# Shaping a nanobody against a ketosteroid isomerase-like protein

This site on a ketosteroid isomerase-like protein from *Mucilaginibacter* asks a binder to grip a largely helical surface of mixed chemistry. Lysine, glutamate and glutamine lie among nonpolar side chains, so a partner has to cover hydrocarbon without stranding polar groups.

Target sequence: MTNKEIIAQVIEAFDNSDGATITSHMTDDVEWHMLGDQVYSGIETVKKFFNDNQDMKVTSSLKNHIIADGDTIVVNGEITCTISNGDLCNMYYCDIYELENFRIKKLTSYIVDKKG

Starting nanobody: DVQLVESGGGLVQAGGSLRLSCAASGFTFSDDSMYWGRQAPGKGREWVSGISDDGGNTAYASSVKGRFTISRDNAKNTLYLQMNNLKPEDTALYYCVKFVFEYTGLDIPTVKETYWGQGTQVTVSS

Predicted structure:
Amino acid sequence: MTNKEIIAQVIEAFDNSDGATITSHMTDDVEWHMLGDQVYSGIETVKKFFNDNQDMKVTSSLKNHIIADGDTIVVNGEITCTISNGDLCNMYYCDIYELENFRIKKLTSYIVDKKG
Amino acid sequence: DVQLVESGGGLVQAGGSLRLSCAASGFTFSDDSMYWGRQAPGKGREWVSGISDDGGNTAYASSVKGRFTISRDNAKNTLYLQMNNLKPEDTALYYCVKFVFEYTGLDIPTVKETYWGQGTQVTVSS
């Protein structure tokens, strides 16, 4: 069991819009920094984010790179998702995972909307 | 064929204990990391704990750390979860999990396949 294998499971959960699995891999004091948007501090705030966005479904996912160095894993790629109101999201992303004892302590997300 | 068969669930009072077992067959158990997951009624599945192939590394979700202990017996192809100081929020279907990883030219895996059993029910009354 390695940090890479843990993050592989978390990435699979993101692709399946599985907030319960994602948050089960996080520390209680996790921070999720969505750069250009906001910071979600603490596990309950991250859980609320997933509860508030249950209608968002990933419809395609391309992973360009997954790079690991010690407790830091970087994943970049592209996603397409749908929302219940019929809107589409189409994004480039770069996610930086920082782990502590096989759990996510910090996630930093760079998200670029392909539509501008 | 990969088979994972969980047992040891039941009804228990808050503060009580249970020991879950998972009998594994159809693969070389001692070569693989193993995991416990759970699914509460009306909720998504969540990761609970993981253990390396030799038992040397363990990890726990924050909600169970200090209360649950994962272990394995590679001679018996069996995975265990000792659950202490149980709380009503621990009520769930508990299942053991095996992942198959794929390495695509880099030493960074992706999940190719996931196997889990049918699970064993744990119900904690308040």

All structures and binding effects here are computed, and none comes from experiment. Numbering is sequential along each chain, not by an antibody scheme, and residues belong to the nanobody unless marked as the target's.

At the outset, CDR3 lies along the helix bearing target Lys4 to Glu12. CDR1 and CDR2 gather around target Met1 and Phe102, while the framework meets target Thr21, Ser24 and His25.

## Glycine 105 to asparagine, leucine 106 to aspartate

Changing glycine 105 to asparagine and leucine 106 to aspartate is computed to be favorable, and this design becomes the running best. Neither CDR3 position has a persistent target contact before or after. The benefit may be indirect, through loop shape: Tyr103 gains a hydrogen bond to target Glu5, Phe101 reaches target Gln9, and Pro109 meets target Ala8.

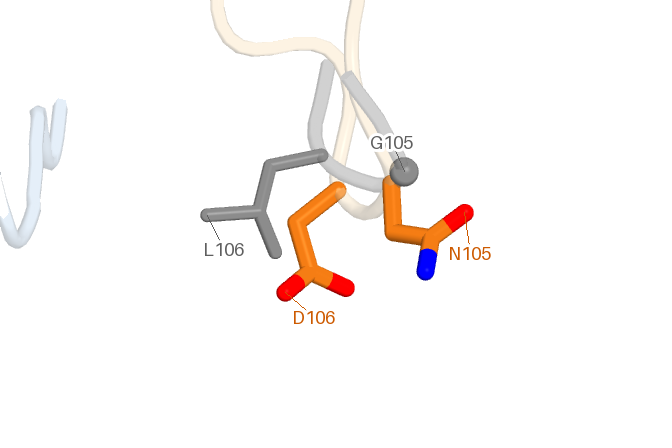
Glycine 105 to asparagine and leucine 106 to aspartate, old side chains in gray and new in orange, with no target residue (otherwise blue) near enough to draw. Dashes in these pictures mark polar contacts in a single prediction; the text goes by what most predictions agree on, which may be fewer bonds.

## Asparagine 57 to tyrosine, aspartate 107 to glutamate

With asparagine 57 to tyrosine and aspartate 107 to glutamate, the design ranks far worse. In the running best, Asn57 of CDR2 rests on target Phe102, and the backbone of Asp107 in CDR3 hydrogen-bonds to target Lys4. The variant cannot be placed reliably, leaving the cause open.

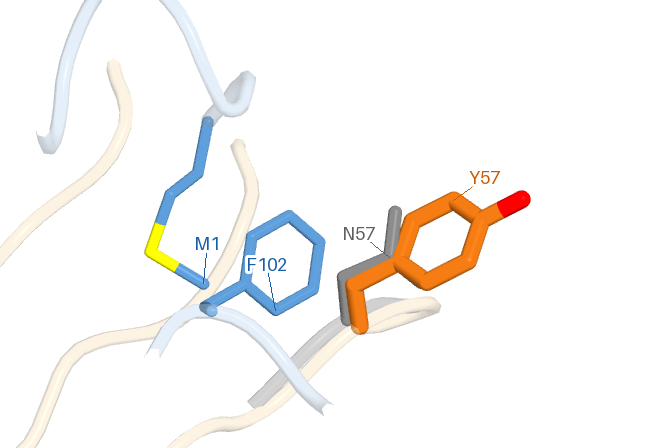
Asparagine 57 to tyrosine, beside target Met1 and Phe102.

## Glycine 50 to tyrosine, proline 109 to glutamine

A large predicted loss follows glycine 50 to tyrosine with proline 109 to glutamine. Gly50 in CDR2 only grazes target Met1, whereas Pro109 lies against target Lys4, Glu5 and Ala8. Added bulk or a looser CDR3 could be responsible, but the new arrangement is uncertain.

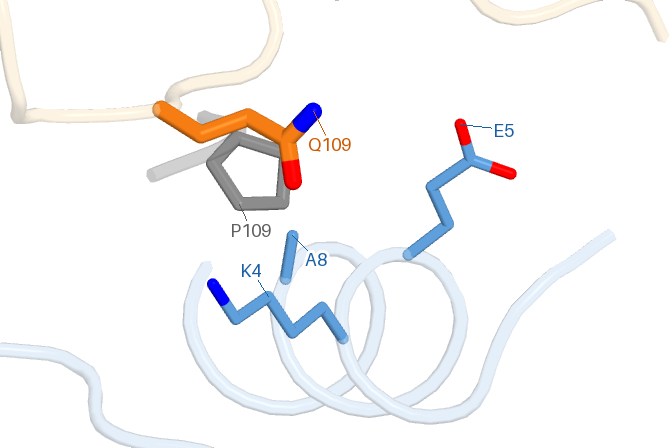
Proline 109 to glutamine, overlaid on the earlier pose near target Lys4, Glu5 and Ala8.

## Tyrosine 35 to glutamine

Changing tyrosine 35 to glutamine in CDR1 is expected to reduce affinity sharply. Glutamine still hydrogen-bonds to target Gln9 but loses the ring's packing against target Met1 and Gln9, and Ser33 loses its bond to the target's Met1 backbone. Hydrogen bonding alone apparently cannot replace the ring.

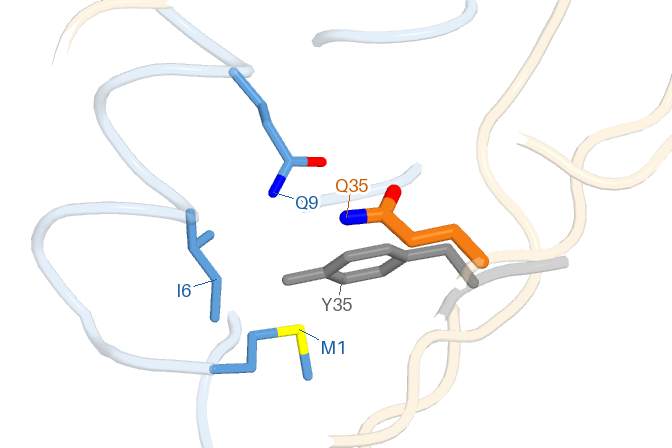
Tyrosine 35 to glutamine, with target Met1, Ile6 and Gln9.

## Glycine 50 to phenylalanine, phenylalanine 99 to threonine

Together, glycine 50 to phenylalanine and phenylalanine 99 to threonine rank worse. Phe50 reaches target Met1 and Phe102, and Thr99 in CDR3 adds a hydrogen bond while staying against target Gln9. However, framework Arg45 loses a backbone bond to target Thr21, and Ser62 its bond to target Arg103, suggesting that local gains unsettle the wider fit.

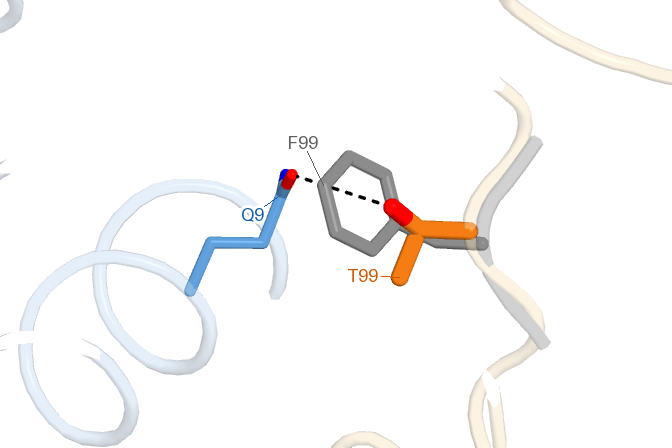
Phenylalanine 99 to threonine, next to target Gln9.

## Glycine 50 to alanine, isoleucine 108 to leucine

Pairing glycine 50 to alanine with isoleucine 108 to leucine is computed to be strongly unfavorable. Beforehand, Gly50 brushes target Met1 and Ile108 in CDR3 leans on target Ile66. No dependable complex emerges, and the contacts do not explain why such modest substitutions cost so much.

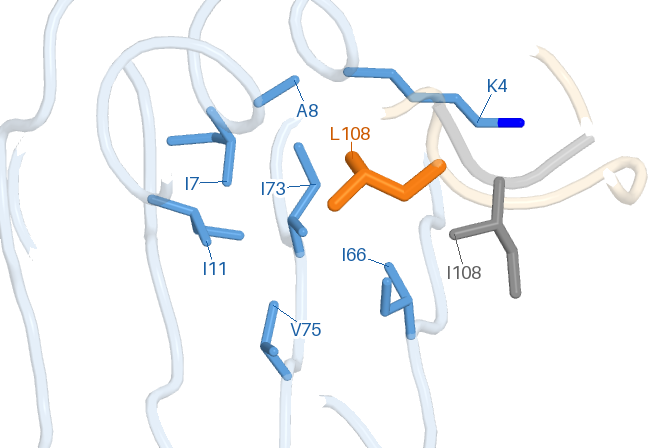
Isoleucine 108 to leucine, among target residues including Ile7, Ile11, Ile66 and Ile73.

## Threonine 58 to lysine

Changing threonine 58 to lysine leaves the ranking essentially unchanged, and threonine stays. Either residue at this CDR2 position only skims target Met1 and Phe102, which may be why the added charge matters little.

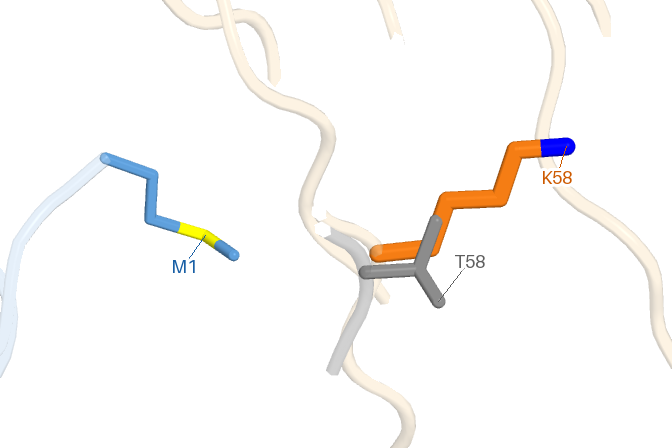
Threonine 58 to lysine, near target Met1.

## Phenylalanine 101 to asparagine

The substitution of phenylalanine 101 to asparagine brings a large predicted loss. The CDR3 ring spans target Glu5, Ala8 and Gln9, and without it the nanobody's placement becomes doubtful. A small amide probably cannot cover the same stretch of helix.

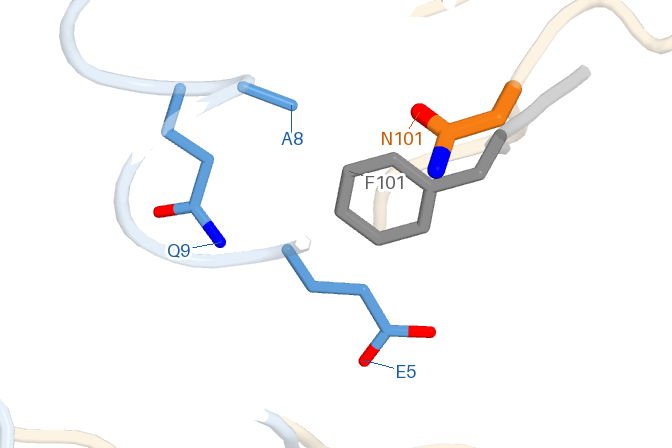
Phenylalanine 101 to asparagine, overlaid on the earlier pose by target Glu5, Ala8 and Gln9.

## Glycine 50 to leucine, serine 52 to methionine

Combining glycine 50 to leucine with serine 52 to methionine is expected to reduce affinity. Both original CDR2 residues hardly reach target Met1. Now both replacements meet target Phe102, and Met52 also covers target Met1, while Asp107 trades its backbone bond to target Lys4 for a salt bridge. These richer contacts do not readily explain the loss.

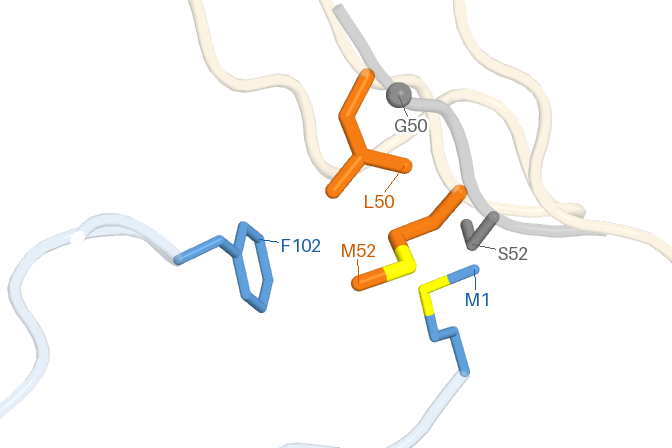
Glycine 50 to leucine and serine 52 to methionine, with target Met1 and Phe102.

## Isoleucine 108 to phenylalanine

Changing isoleucine 108 to phenylalanine gives a predicted gain and is carried forward. Where isoleucine touches only target Ile66, the ring also reaches target Lys4, Ile7 and Ile73. A broader nonpolar side chain seems to suit this isoleucine cluster, even though Phe101 loses contact with target Gln9.

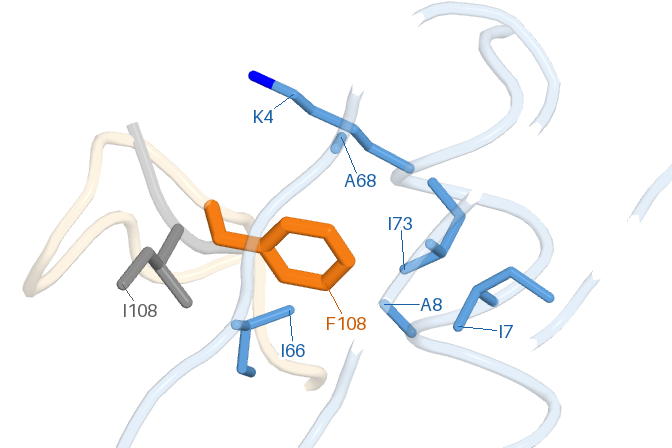
Isoleucine 108 to phenylalanine, among target residues including Lys4, Ile7, Ile66 and Ile73.

## Serine 52 to isoleucine

The design carrying serine 52 to isoleucine ranks far worse than the new running best. Ser52 now sits against target Met1, as does its replacement, but Ser33 loses both its packing and its hydrogen bond there. The branched side chain may displace that neighbor.

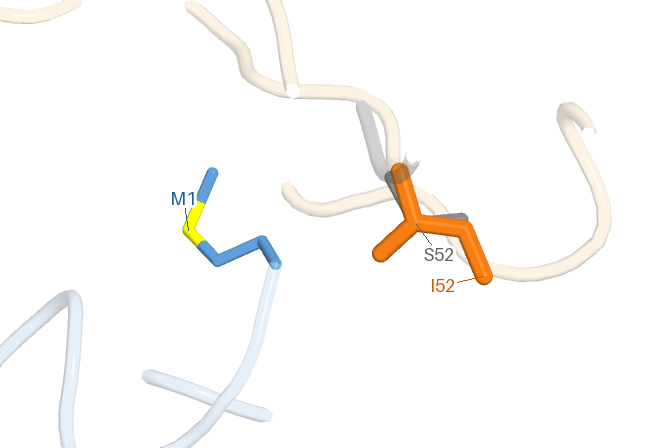
Serine 52 to isoleucine, beside target Met1.

## Asparagine 57 to isoleucine, phenylalanine 101 to asparagine

Asparagine 57 to isoleucine plus phenylalanine 101 to asparagine is computed to be highly unfavorable. Beforehand, Asn57 contacts target Phe102 and Phe101 covers target Glu5 and Ala8; afterward, no trustworthy geometry remains. Asn101 carries a heavy penalty alone in the earlier design, so Ile57 cannot be judged.

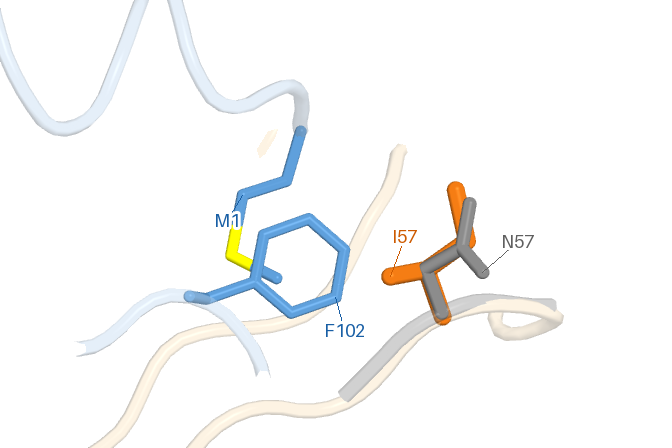
Asparagine 57 to isoleucine, overlaid on the earlier pose near target Met1 and Phe102.

## Phenylalanine 101 to threonine

Changing phenylalanine 101 to threonine is expected to reduce affinity greatly. The modelled complex is unreliable, but threonine is plausibly too short to replace the ring over target Glu5 and Ala8.

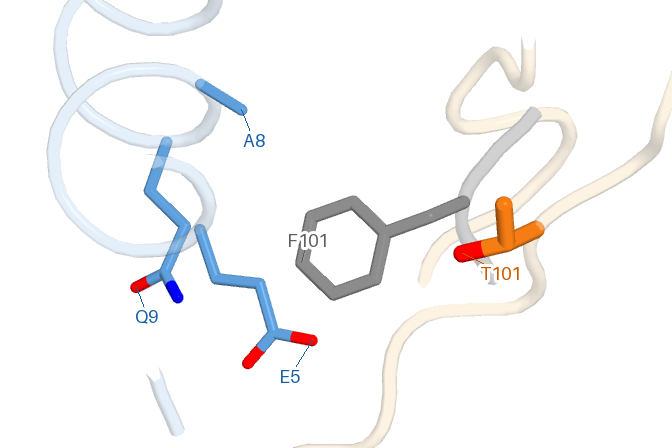
Phenylalanine 101 to threonine, overlaid on the earlier pose with target Glu5, Ala8 and Gln9.

## Phenylalanine 101 to lysine

Phenylalanine 101 to lysine produces a steep predicted loss. Lysine could in principle pair with target Glu5, yet no well-defined binding mode results. A flexible cation appears to be a poor stand-in for a flat ring against target Glu5 and Ala8.

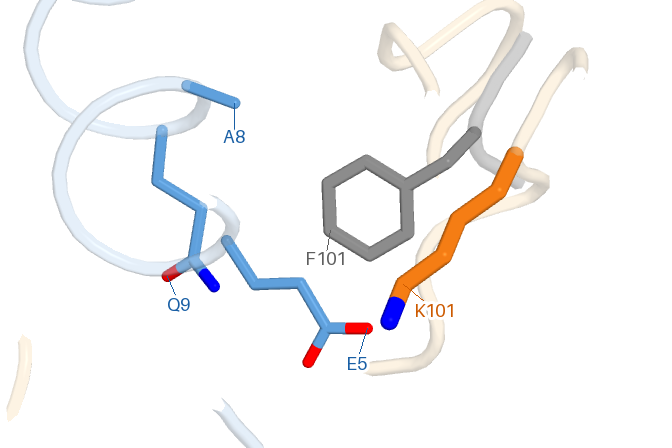
Phenylalanine 101 to lysine, overlaid on the earlier pose beside target Glu5, Ala8 and Gln9.

## Phenylalanine 99 to aspartate, phenylalanine 101 to tyrosine

With phenylalanine 99 to aspartate and phenylalanine 101 to tyrosine, the design ranks much worse. Asp99 exchanges packing for a hydrogen bond to target Gln9, and Tyr101 keeps target Glu5 but leaves target Ala8. Ser33 and Tyr35 also release target Met1. Added polarity may disturb the fit, though the two effects cannot be separated.

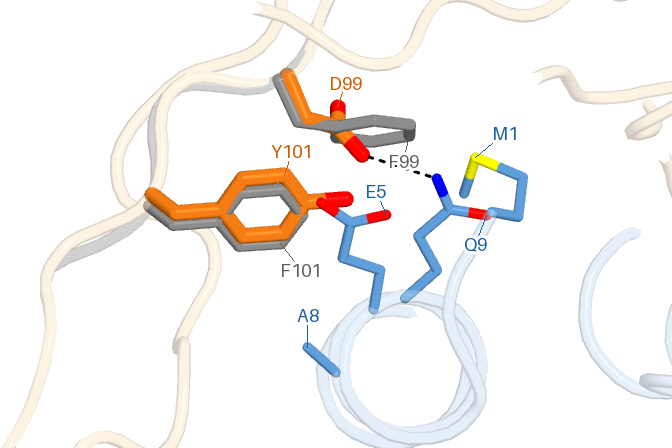
Phenylalanine 99 to aspartate and phenylalanine 101 to tyrosine, with target Met1, Glu5, Ala8 and Gln9.

## Serine 33 to tryptophan, threonine 58 to valine

Serine 33 to tryptophan with threonine 58 to valine is computed to be very unfavorable. Ser33 in CDR1 hydrogen-bonds to the target's Met1 backbone and Glu5, while Thr58 is peripheral. Bulky tryptophan is the likelier culprit, although the variant's position is too uncertain to confirm this.

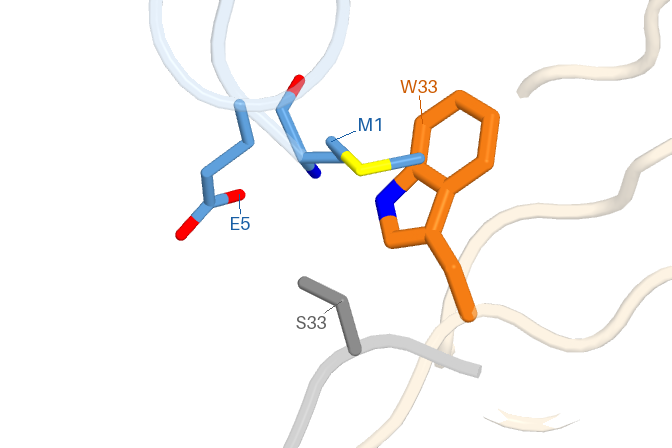
Serine 33 to tryptophan, near target Met1 and Glu5.

## Asparagine 57 to threonine, valine 111 to isoleucine

Changing asparagine 57 to threonine and valine 111 to isoleucine is expected to enhance affinity, and both are kept. Thr57 retains target Phe102 and adds target Met1. In CDR3, Ile111 stays on target Gln9 and Glu12 but, like Phe101, leaves target Ala8. Improved nonpolar packing is plausible, though neither substitution can be credited alone.

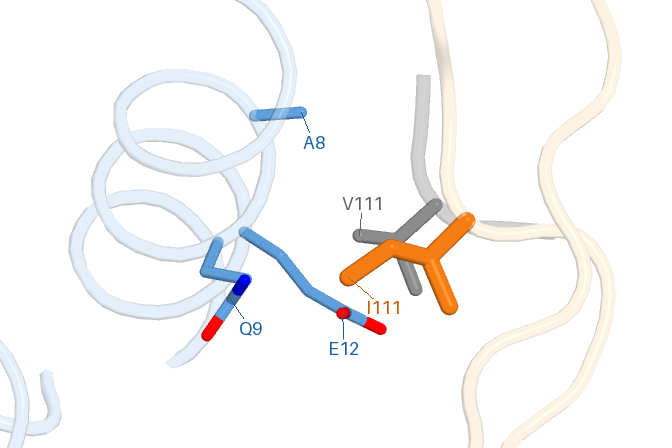
Valine 111 to isoleucine, with target Ala8, Gln9 and Glu12.

## What this target wants from a binder

The best design overall carries Thr57, Asn105, Asp106, Phe108 and Ile111. It ranks far better than the start, and its interface is predicted with confidence.

Final sequence: DVQLVESGGGLVQAGGSLRLSCAASGFTFSDDSMYWGRQAPGKGREWVSGISDDGGTTAYASSVKGRFTISRDNAKNTLYLQMNNLKPEDTALYYCVKFVFEYTNDDFPTIKETYWGQGTQVTVSS

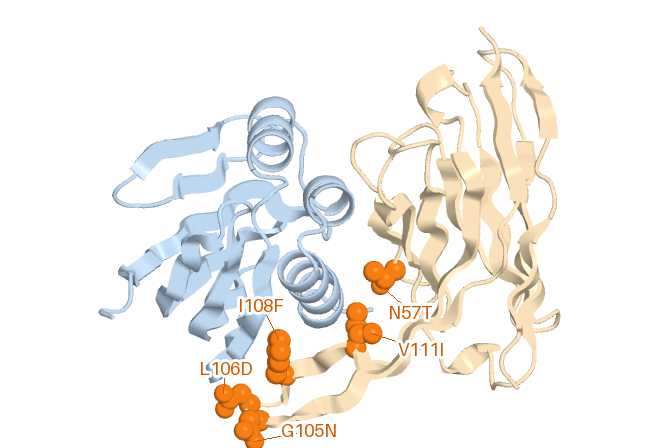
The final complex, with the target pale blue, the nanobody pale orange and side chains that differ from the start as orange spheres.

The predictions favor rings and hydrocarbon along the target's first helix, despite its polarity: Tyr35 and Phe99 on target Gln9, Phe101 on target Glu5, and Pro109 and Ile111 alongside. They also favor an aromatic at 108, which in the final model meets target Ile11, Lys63 and Ile66.

Around target Met1, they favor compact residues: Ser33, Gly50, Ser52 and Thr57. Hydrogen bonds from Ser33, Ser62, Tyr103 and the backbones of Arg45, Trp47 and Asp107 complete the modelled interface.

They argue against polar replacements for the rings at 35, 99 and 101, and against bulk at 33, 50 or 52, although the evidence at 33, 50 and 99 comes only from paired substitutions. Extra contacts near target Met1 and Phe102 are best judged by whether the existing hydrogen bonds survive.